Scientist: The target is a PD(D/E)XK endonuclease domain-containing protein from Haloarculaceae, with this sequence: MGRNQGHVDGELAEFAVAAALVSNGCRVSYTHGEYKYDLVADADDELLRVQVKKANRDTDTPWKYRLFTDQYDEGQVDLFAGYIPESGETFYATADEVGSEFRINAKSGEEMNEHNRDLAKLVGEYTFERAVSRLRENELTEGGT

The starting minibinder is: MSKEDREYIEKFMKALVKYKGTPQEEILVDTFQDYFDKNGKSLDAKELRKVSKKAVEKVEAAQ

The predicted pose of the binder on its target:
Amino acid sequence: MGRNQGHVDGELAEFAVAAALVSNGCRVSYTHGEYKYDLVADADDELLRVQVKKANRDTDTPWKYRLFTDQYDEGQVDLFAGYIPESGETFYATADEVGSEFRINAKSGEEMNEHNRDLAKLVGEYTFERAVSRLRENELTEGGT
Amino acid sequence: MSKEDREYIEKFMKALVKYKGTPQEEILVDTFQDYFDKNGKSLDAKELRKVSKKAVEKVEAAQ
């Protein structure tokens, strides 16, 4: 007898990210219908299209998380927002940064990096403010490609 | 955003972690969903404080 846990998990991630965005100074609106993004974040009168994803924990390394993106989300999303249910952390990446595979370490993994000396991404480096800065920098340098 | 707003929002965020995978998790979701059904689908700090407080109180009362 299953409960509709998949819907609960998705809605929780959306509400958690919405709360985090408001804490970052945004006004947030939810989309209705068949949009590729879940939220619109109003950041200083710039409207950002945000797709919310629950981050999936790596089976072997409990501080590593991954975003799985749908190829149909590209081009219609400004930011992906990841929610880590085990810690409550949120992180934000531009659509260009996510690509086909995006791996990131929760804060708990920061102290564990001695054994993983690769250039690991850390949630502390993927804050909303920094992601918006990277998005705006890309727009200024690329001019829309 | 006020100190009081931050405290209630933090309580809600902590409750999401605490009640992960329990029946109380649905109470948190249902409270937010009911709020948006009645009040529209936008959110600022004062609205978030109200719904966060309500969600936390409902979960605590259900124990």

Every structure and binding outcome here is a computational prediction, not a measurement.

The first round is L43T+A45E. The binder's loop residue L43 packs on the target's V22 and forms a backbone hydrogen bond with its V28, while A45 in helix 3 grazes V22. What happens?

Colleague: Predicted affinity is lower, and the complex has no reliable pose. Both replacements are more polar, which may suit the hydrophobic V22 poorly.

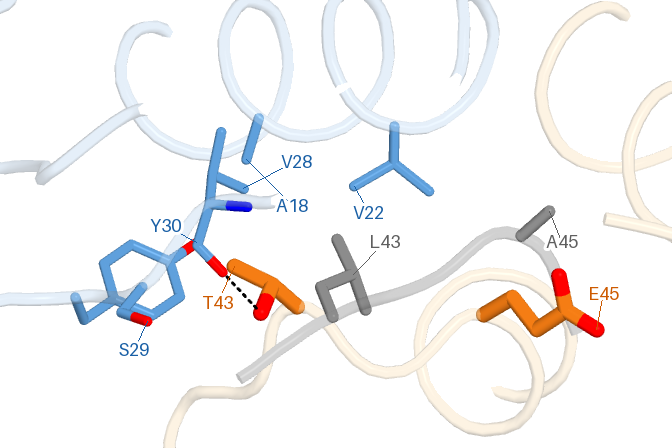
L43T+A45E near the target's V22 and V28, with old side chains gray, new ones orange and target residues blue. These views use one predicted model apiece and draw its polar contacts as dashes; the text follows the consensus of the predictions, so the two can differ.

Scientist: Next is L16W+E25S. L16 in helix 1 rests on the target's L12 and A16. E25 in helix 2 touches the target's V8 and L12, hydrogen-bonds to Q5 and lies near the like-charged D9.

Colleague: That is a much poorer predicted binder, with no dependable placement. Tryptophan may crowd the target helix, or serine may cover too little of it.

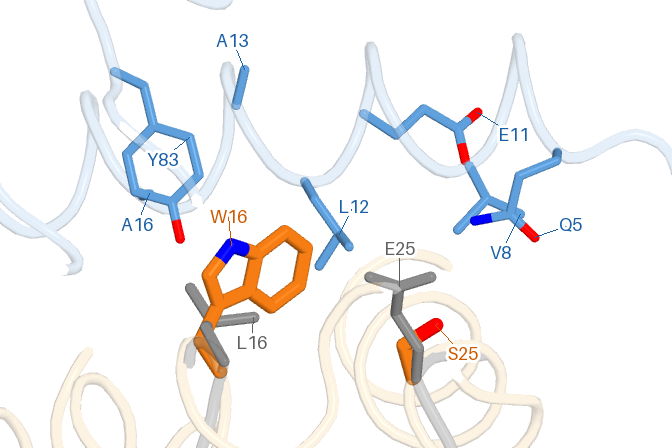
L16W+E25S overlaid on the parent pose, by the target's V8, L12 and A16.

Scientist: What about E47Q? This helix 3 glutamate only brushes the target's R27.

Colleague: Predicted affinity is about the same, so the parent sequence stays. Q47 makes no steady contact, and the binder's S42 loses its hydrogen bond to R27, suggesting that neither interaction is essential.

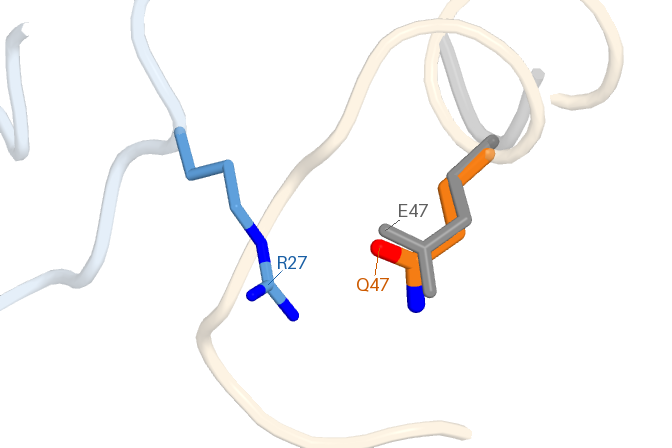
E47Q beside the target's R27.

Scientist: And S42A+L48R? S42 makes that hydrogen bond from the loop, and L48 in helix 3 sits on the target's A19 and V22.

Colleague: Predicted affinity is far lower, and no convincing pose emerges. Since the S42 bond seems dispensable, I suspect the arginine, whose charge would face a nonpolar patch.

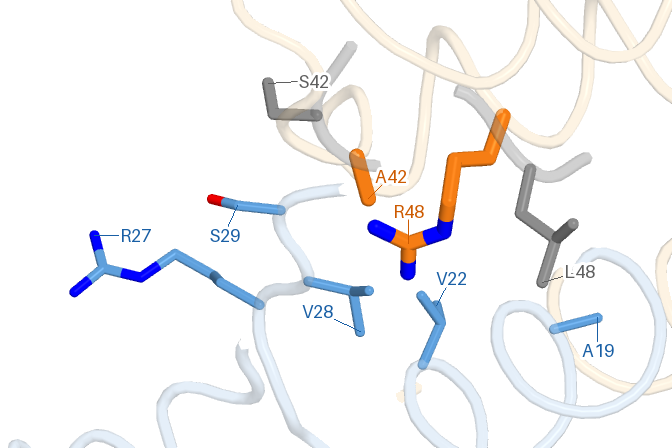
S42A+L48R with the target's A19, V22 and R27.

Scientist: How does S42N+E47P do? Both old residues contact the target's R27, E47 only lightly.

Colleague: It is a far poorer predicted binder, without a trustworthy pose. Proline could distort helix 3, or asparagine could fit the loop badly.

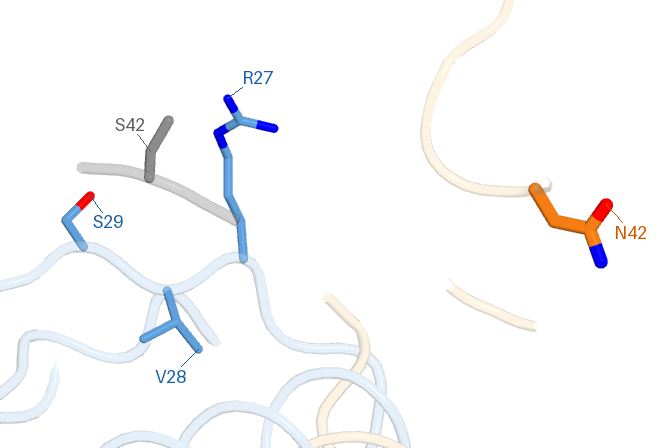
S42N overlaid on the parent pose, near the target's R27, V28 and S29.

Scientist: Now take E25I+L48W. E25 meets the target's Q5, V8 and L12, and L48 covers its A19 and V22.

Colleague: Predicted affinity hardly moves, and neither substitution is kept. I25 touches the target's L12, while W48 keeps A19 and V22 and adds A18. Elsewhere, the binder's F12 gains the target's F15, but its L43 loses V22, among other shifts. Hydrophobic replacements appear tolerable here, with gains and losses perhaps cancelling.

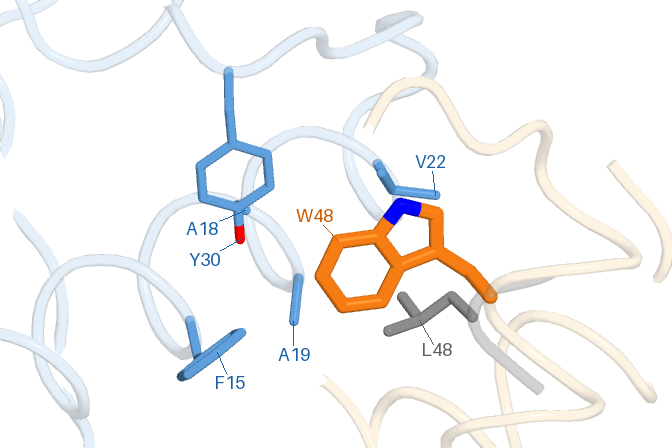
L48W against the target's A18, A19 and V22.

Scientist: What of E26K+F36T, both in helix 2? E26 skims the target's V8, and F36 packs against its F15 and Y30.

Colleague: This is a poorer predicted binder whose placement is uncertain. Threonine probably cannot replace a ring between two aromatics, though the charge reversal may also matter.

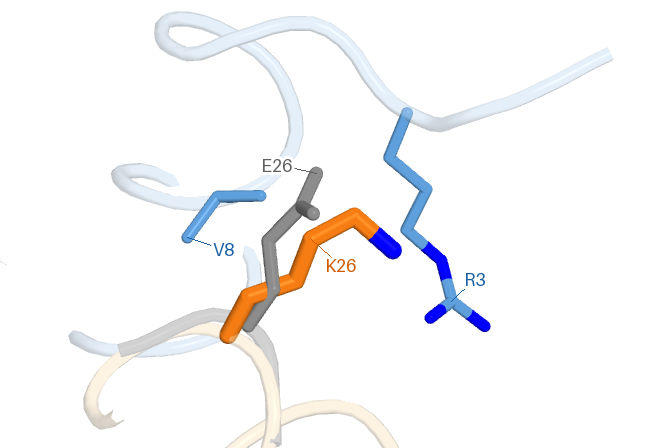
E26K near the target's R3 and V8.

Scientist: Then comes M13A+L16I in helix 1. Both old residues touch the target's A16, and L16 also reaches its L12.

Colleague: Predicted affinity is much lower, with no settled pose. Alanine removes hydrophobic bulk and isoleucine branches closer to the backbone, so either might spoil the fit between helices.

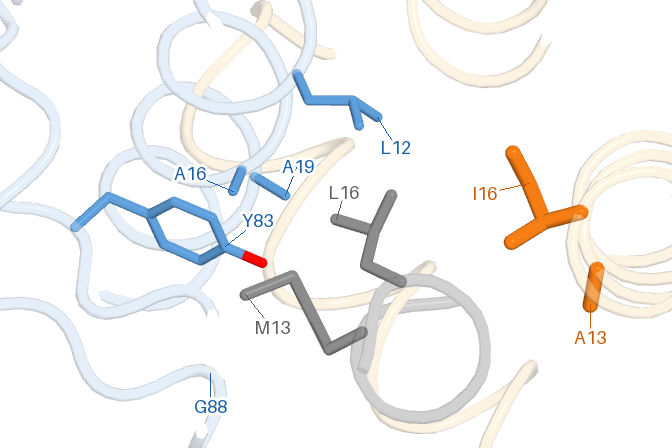
M13A+L16I overlaid on the parent pose, by the target's L12, A16 and A19.

Scientist: What does L43M do alone? The leucine touches the target's V22 and pairs with V28 through its backbone.

Colleague: It makes a poorer predicted binder. The backbone bond survives but the V22 contact goes, while the binder's I9 gains the target's A19 and its K41 gains H32. Leucine's shape may suit this loop better, though the same contact vanishes at no net cost with E25I+L48W.

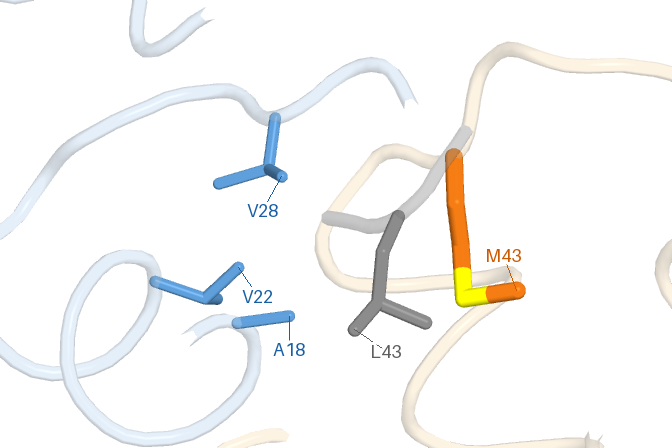
L43M beside the target's A18, V22 and V28.

Scientist: And E25Y+F36Q? E25 lies along the target's Q5, V8 and L12, and F36 against its F15 and Y30.

Colleague: Predicted affinity is far lower, and the pose is unreliable. A polar residue at position 36 again accompanies a loss, which suggests the ring matters, although tyrosine could also be responsible.

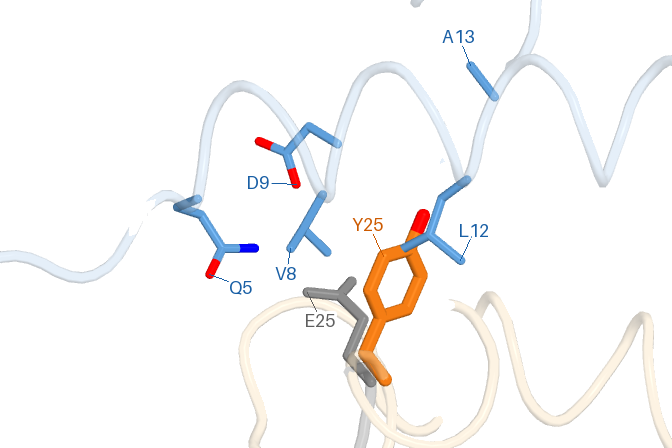
E25Y overlaid on the parent pose, near the target's Q5, V8, D9 and L12.

Scientist: Next is K41Y. This loop lysine leans on the target's Y30 and also hydrogen-bonds to it, backbone to backbone.

Colleague: The result is a much poorer predicted binder with no credible pose. A rigid ring may not fit where lysine can bend, or the positive charge may be useful.

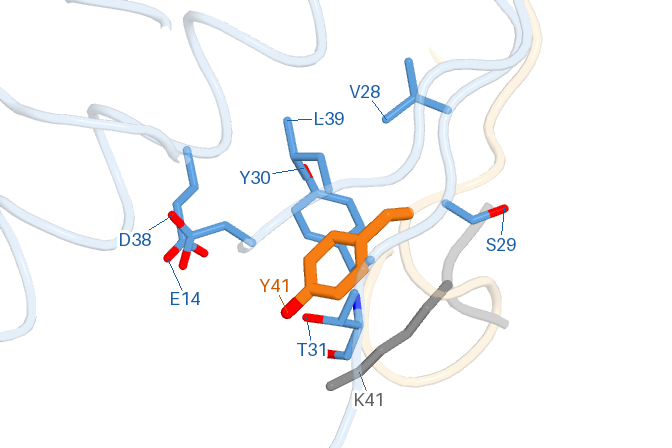
K41Y overlaid on the parent pose, near the target's E14, Y30 and D38.

Scientist: How about V29F? This helix 2 valine packs on the target's E11 and L12.

Colleague: Predicted affinity is higher, and this becomes the parent sequence. F29 keeps both contacts and reaches the target's R3, V8 and F15, probably filling space that valine leaves empty. The binder's F12 also gains the target's F15, and its E26 gains M1. These changes seem to outweigh packing lost by the binder's L16, E25 and L43.

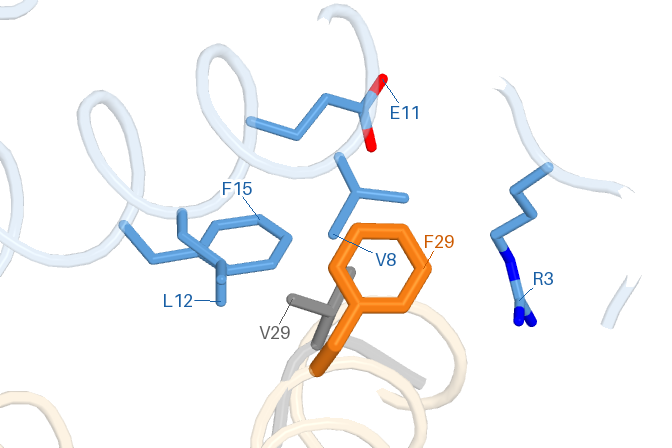
V29F among the target's R3, V8, E11, L12 and F15.

Scientist: On that parent sequence, what about K20Y+E26Q? The loop residue K20 touches the target's P85, while E26 touches its M1 and forms a salt bridge with R3.

Colleague: It is a better predicted binder, and both substitutions carry forward. Y20 lies on the target's P85 and E86, and the binder's M13 gains A16. Q26 only grazes the target's V8, and the binder's salt bridges to R3, from positions 26 and 30, disappear. A ring against proline is a plausible benefit, but neither substitution appears alone.

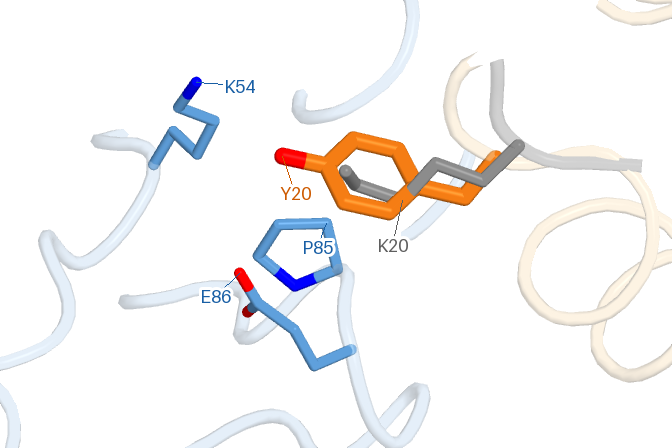
K20Y with the target's K54, P85 and E86.

Scientist: Now E25A+L48R. E25 packs on the target's L12 near D9, and L48 on its A19 and V22.

Colleague: Predicted affinity is much lower, with no stable placement. Both rounds with R48 fare badly, consistent with a site that prefers hydrophobic residues, but shortening E25 may contribute.

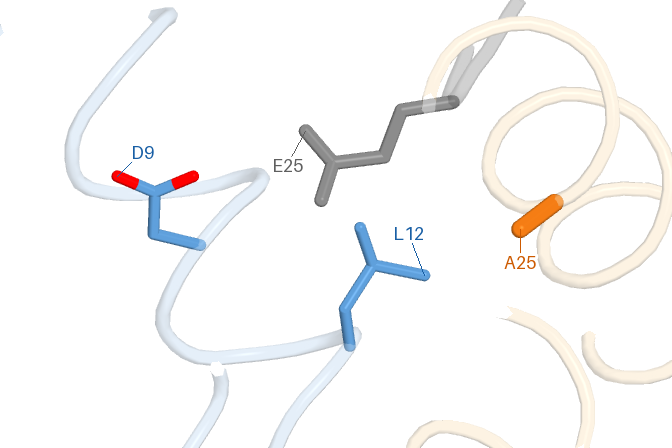
E25A overlaid on the parent pose, by the target's D9 and L12.

Scientist: What about K41V+A45P? K41 packs and pairs with the target's Y30, and A45 is just within reach of its V22.

Colleague: That is a poorer predicted binder. V41 retains both Y30 interactions and P45 packs on V22, while the binder's S42 loses its bond to R27. That bond seems dispensable with E47Q, so the contacts offer no clear explanation.

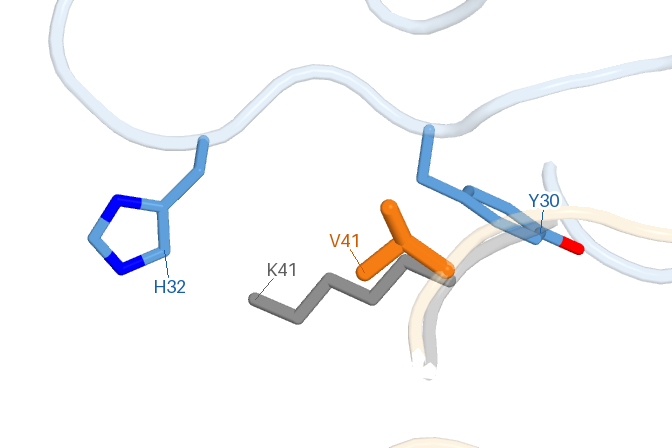
K41V near the target's Y30 and H32.

Scientist: And K41R, replacing the same lysine against the target's Y30?

Colleague: Predicted affinity is essentially unchanged, so the parent sequence stands. Arginine preserves the Y30 interactions and adds the target's H32. Being long, flexible and positive, it probably does lysine's job.

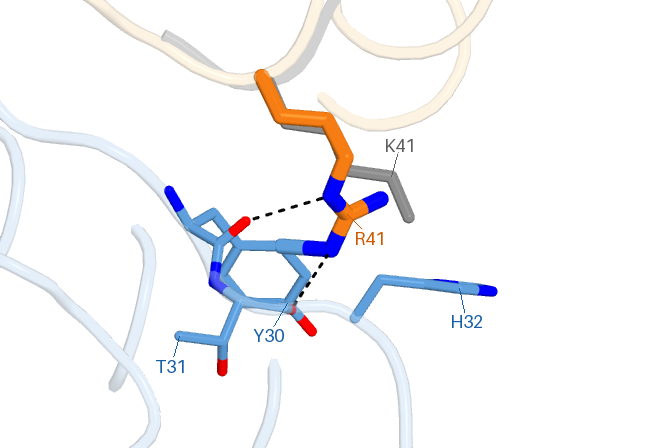
K41R with the target's Y30, T31 and H32.

Scientist: How does F32R+K41V fare? F32 in helix 2 rests on the target's F15, and K41 on its Y30.

Colleague: It is a far poorer predicted binder, lacking a reliable pose. Valine keeps the Y30 contacts in K41V+A45P, so I mainly suspect trading aromatic packing for a charge at position 32.

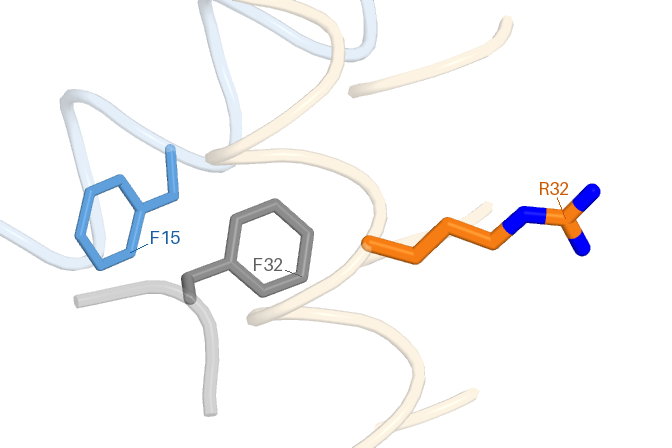
F32R overlaid on the parent pose, beside the target's F15.

Scientist: What about Q33E+K41R? Q33 in helix 2 lightly touches the target's E11 and F15, and K41 sits against its Y30.

Colleague: Predicted affinity is higher, and both are kept. R41 maintains the Y30 interactions, and the binder's S42 gains packing on the target's S29. Since K41R alone is neutral, the gain points to Q33E or the combination. Yet E33 sits near the target's like-charged E11, so the contacts don't explain it well.

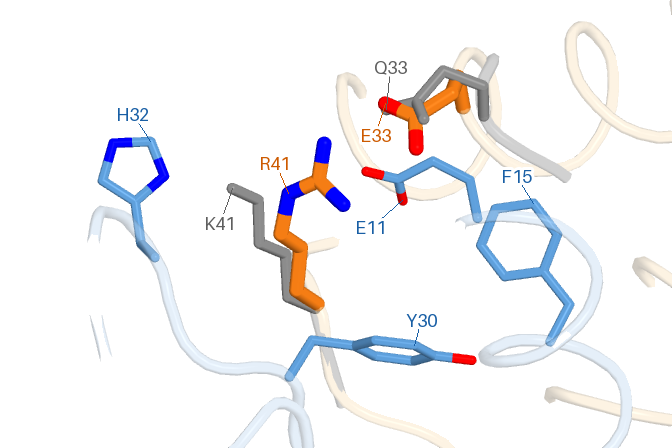
Q33E+K41R with the target's E11, F15, Y30 and H32.

Scientist: Which design is best overall?

Colleague: The one carrying K20Y+E26Q+V29F+Q33E+K41R, a far better predicted binder than the start, with a confidently modelled interface. Its sequence is: MSKEDREYIEKFMKALVKYYGTPQEQILFDTFEDYFDKNGRSLDAKELRKVSKKAVEKVEAAQ

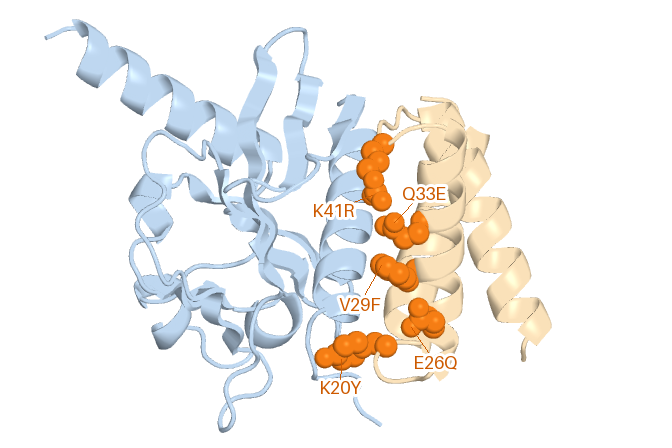
The final complex, with the target pale blue, the binder pale orange and side chains that differ from the start as orange spheres.

Scientist: So what does this target want from a binder?

Colleague: The predictions favor hydrophobic cover along the target helix from V8 to S23. The binder's F12, F29, F32 and F36 gather around the target's F15, and phenylalanine at 29 is the clearest single gain. The binder's M13 and L16 cover the target's A16, while position 48 suits leucine, or perhaps tryptophan, over A19 and V22. At the edge, tyrosine at 20 lies against the target's P85 and E86.

The binder's loop pairs its backbone with the target's V28 and Y30, and does best with lysine or arginine at 41 and leucine at 43. The binder's D44 and E47 form salt bridges with the target's R27, although the charge at 47 looks optional.

The predictions argue against tyrosine at 41 and methionine at 43. Less firmly, because these come only in paired substitutions, they discourage arginine at 32 or 48, polar residues at 36, reshaping 13 or 16, very small residues at 25 and proline in helix 3.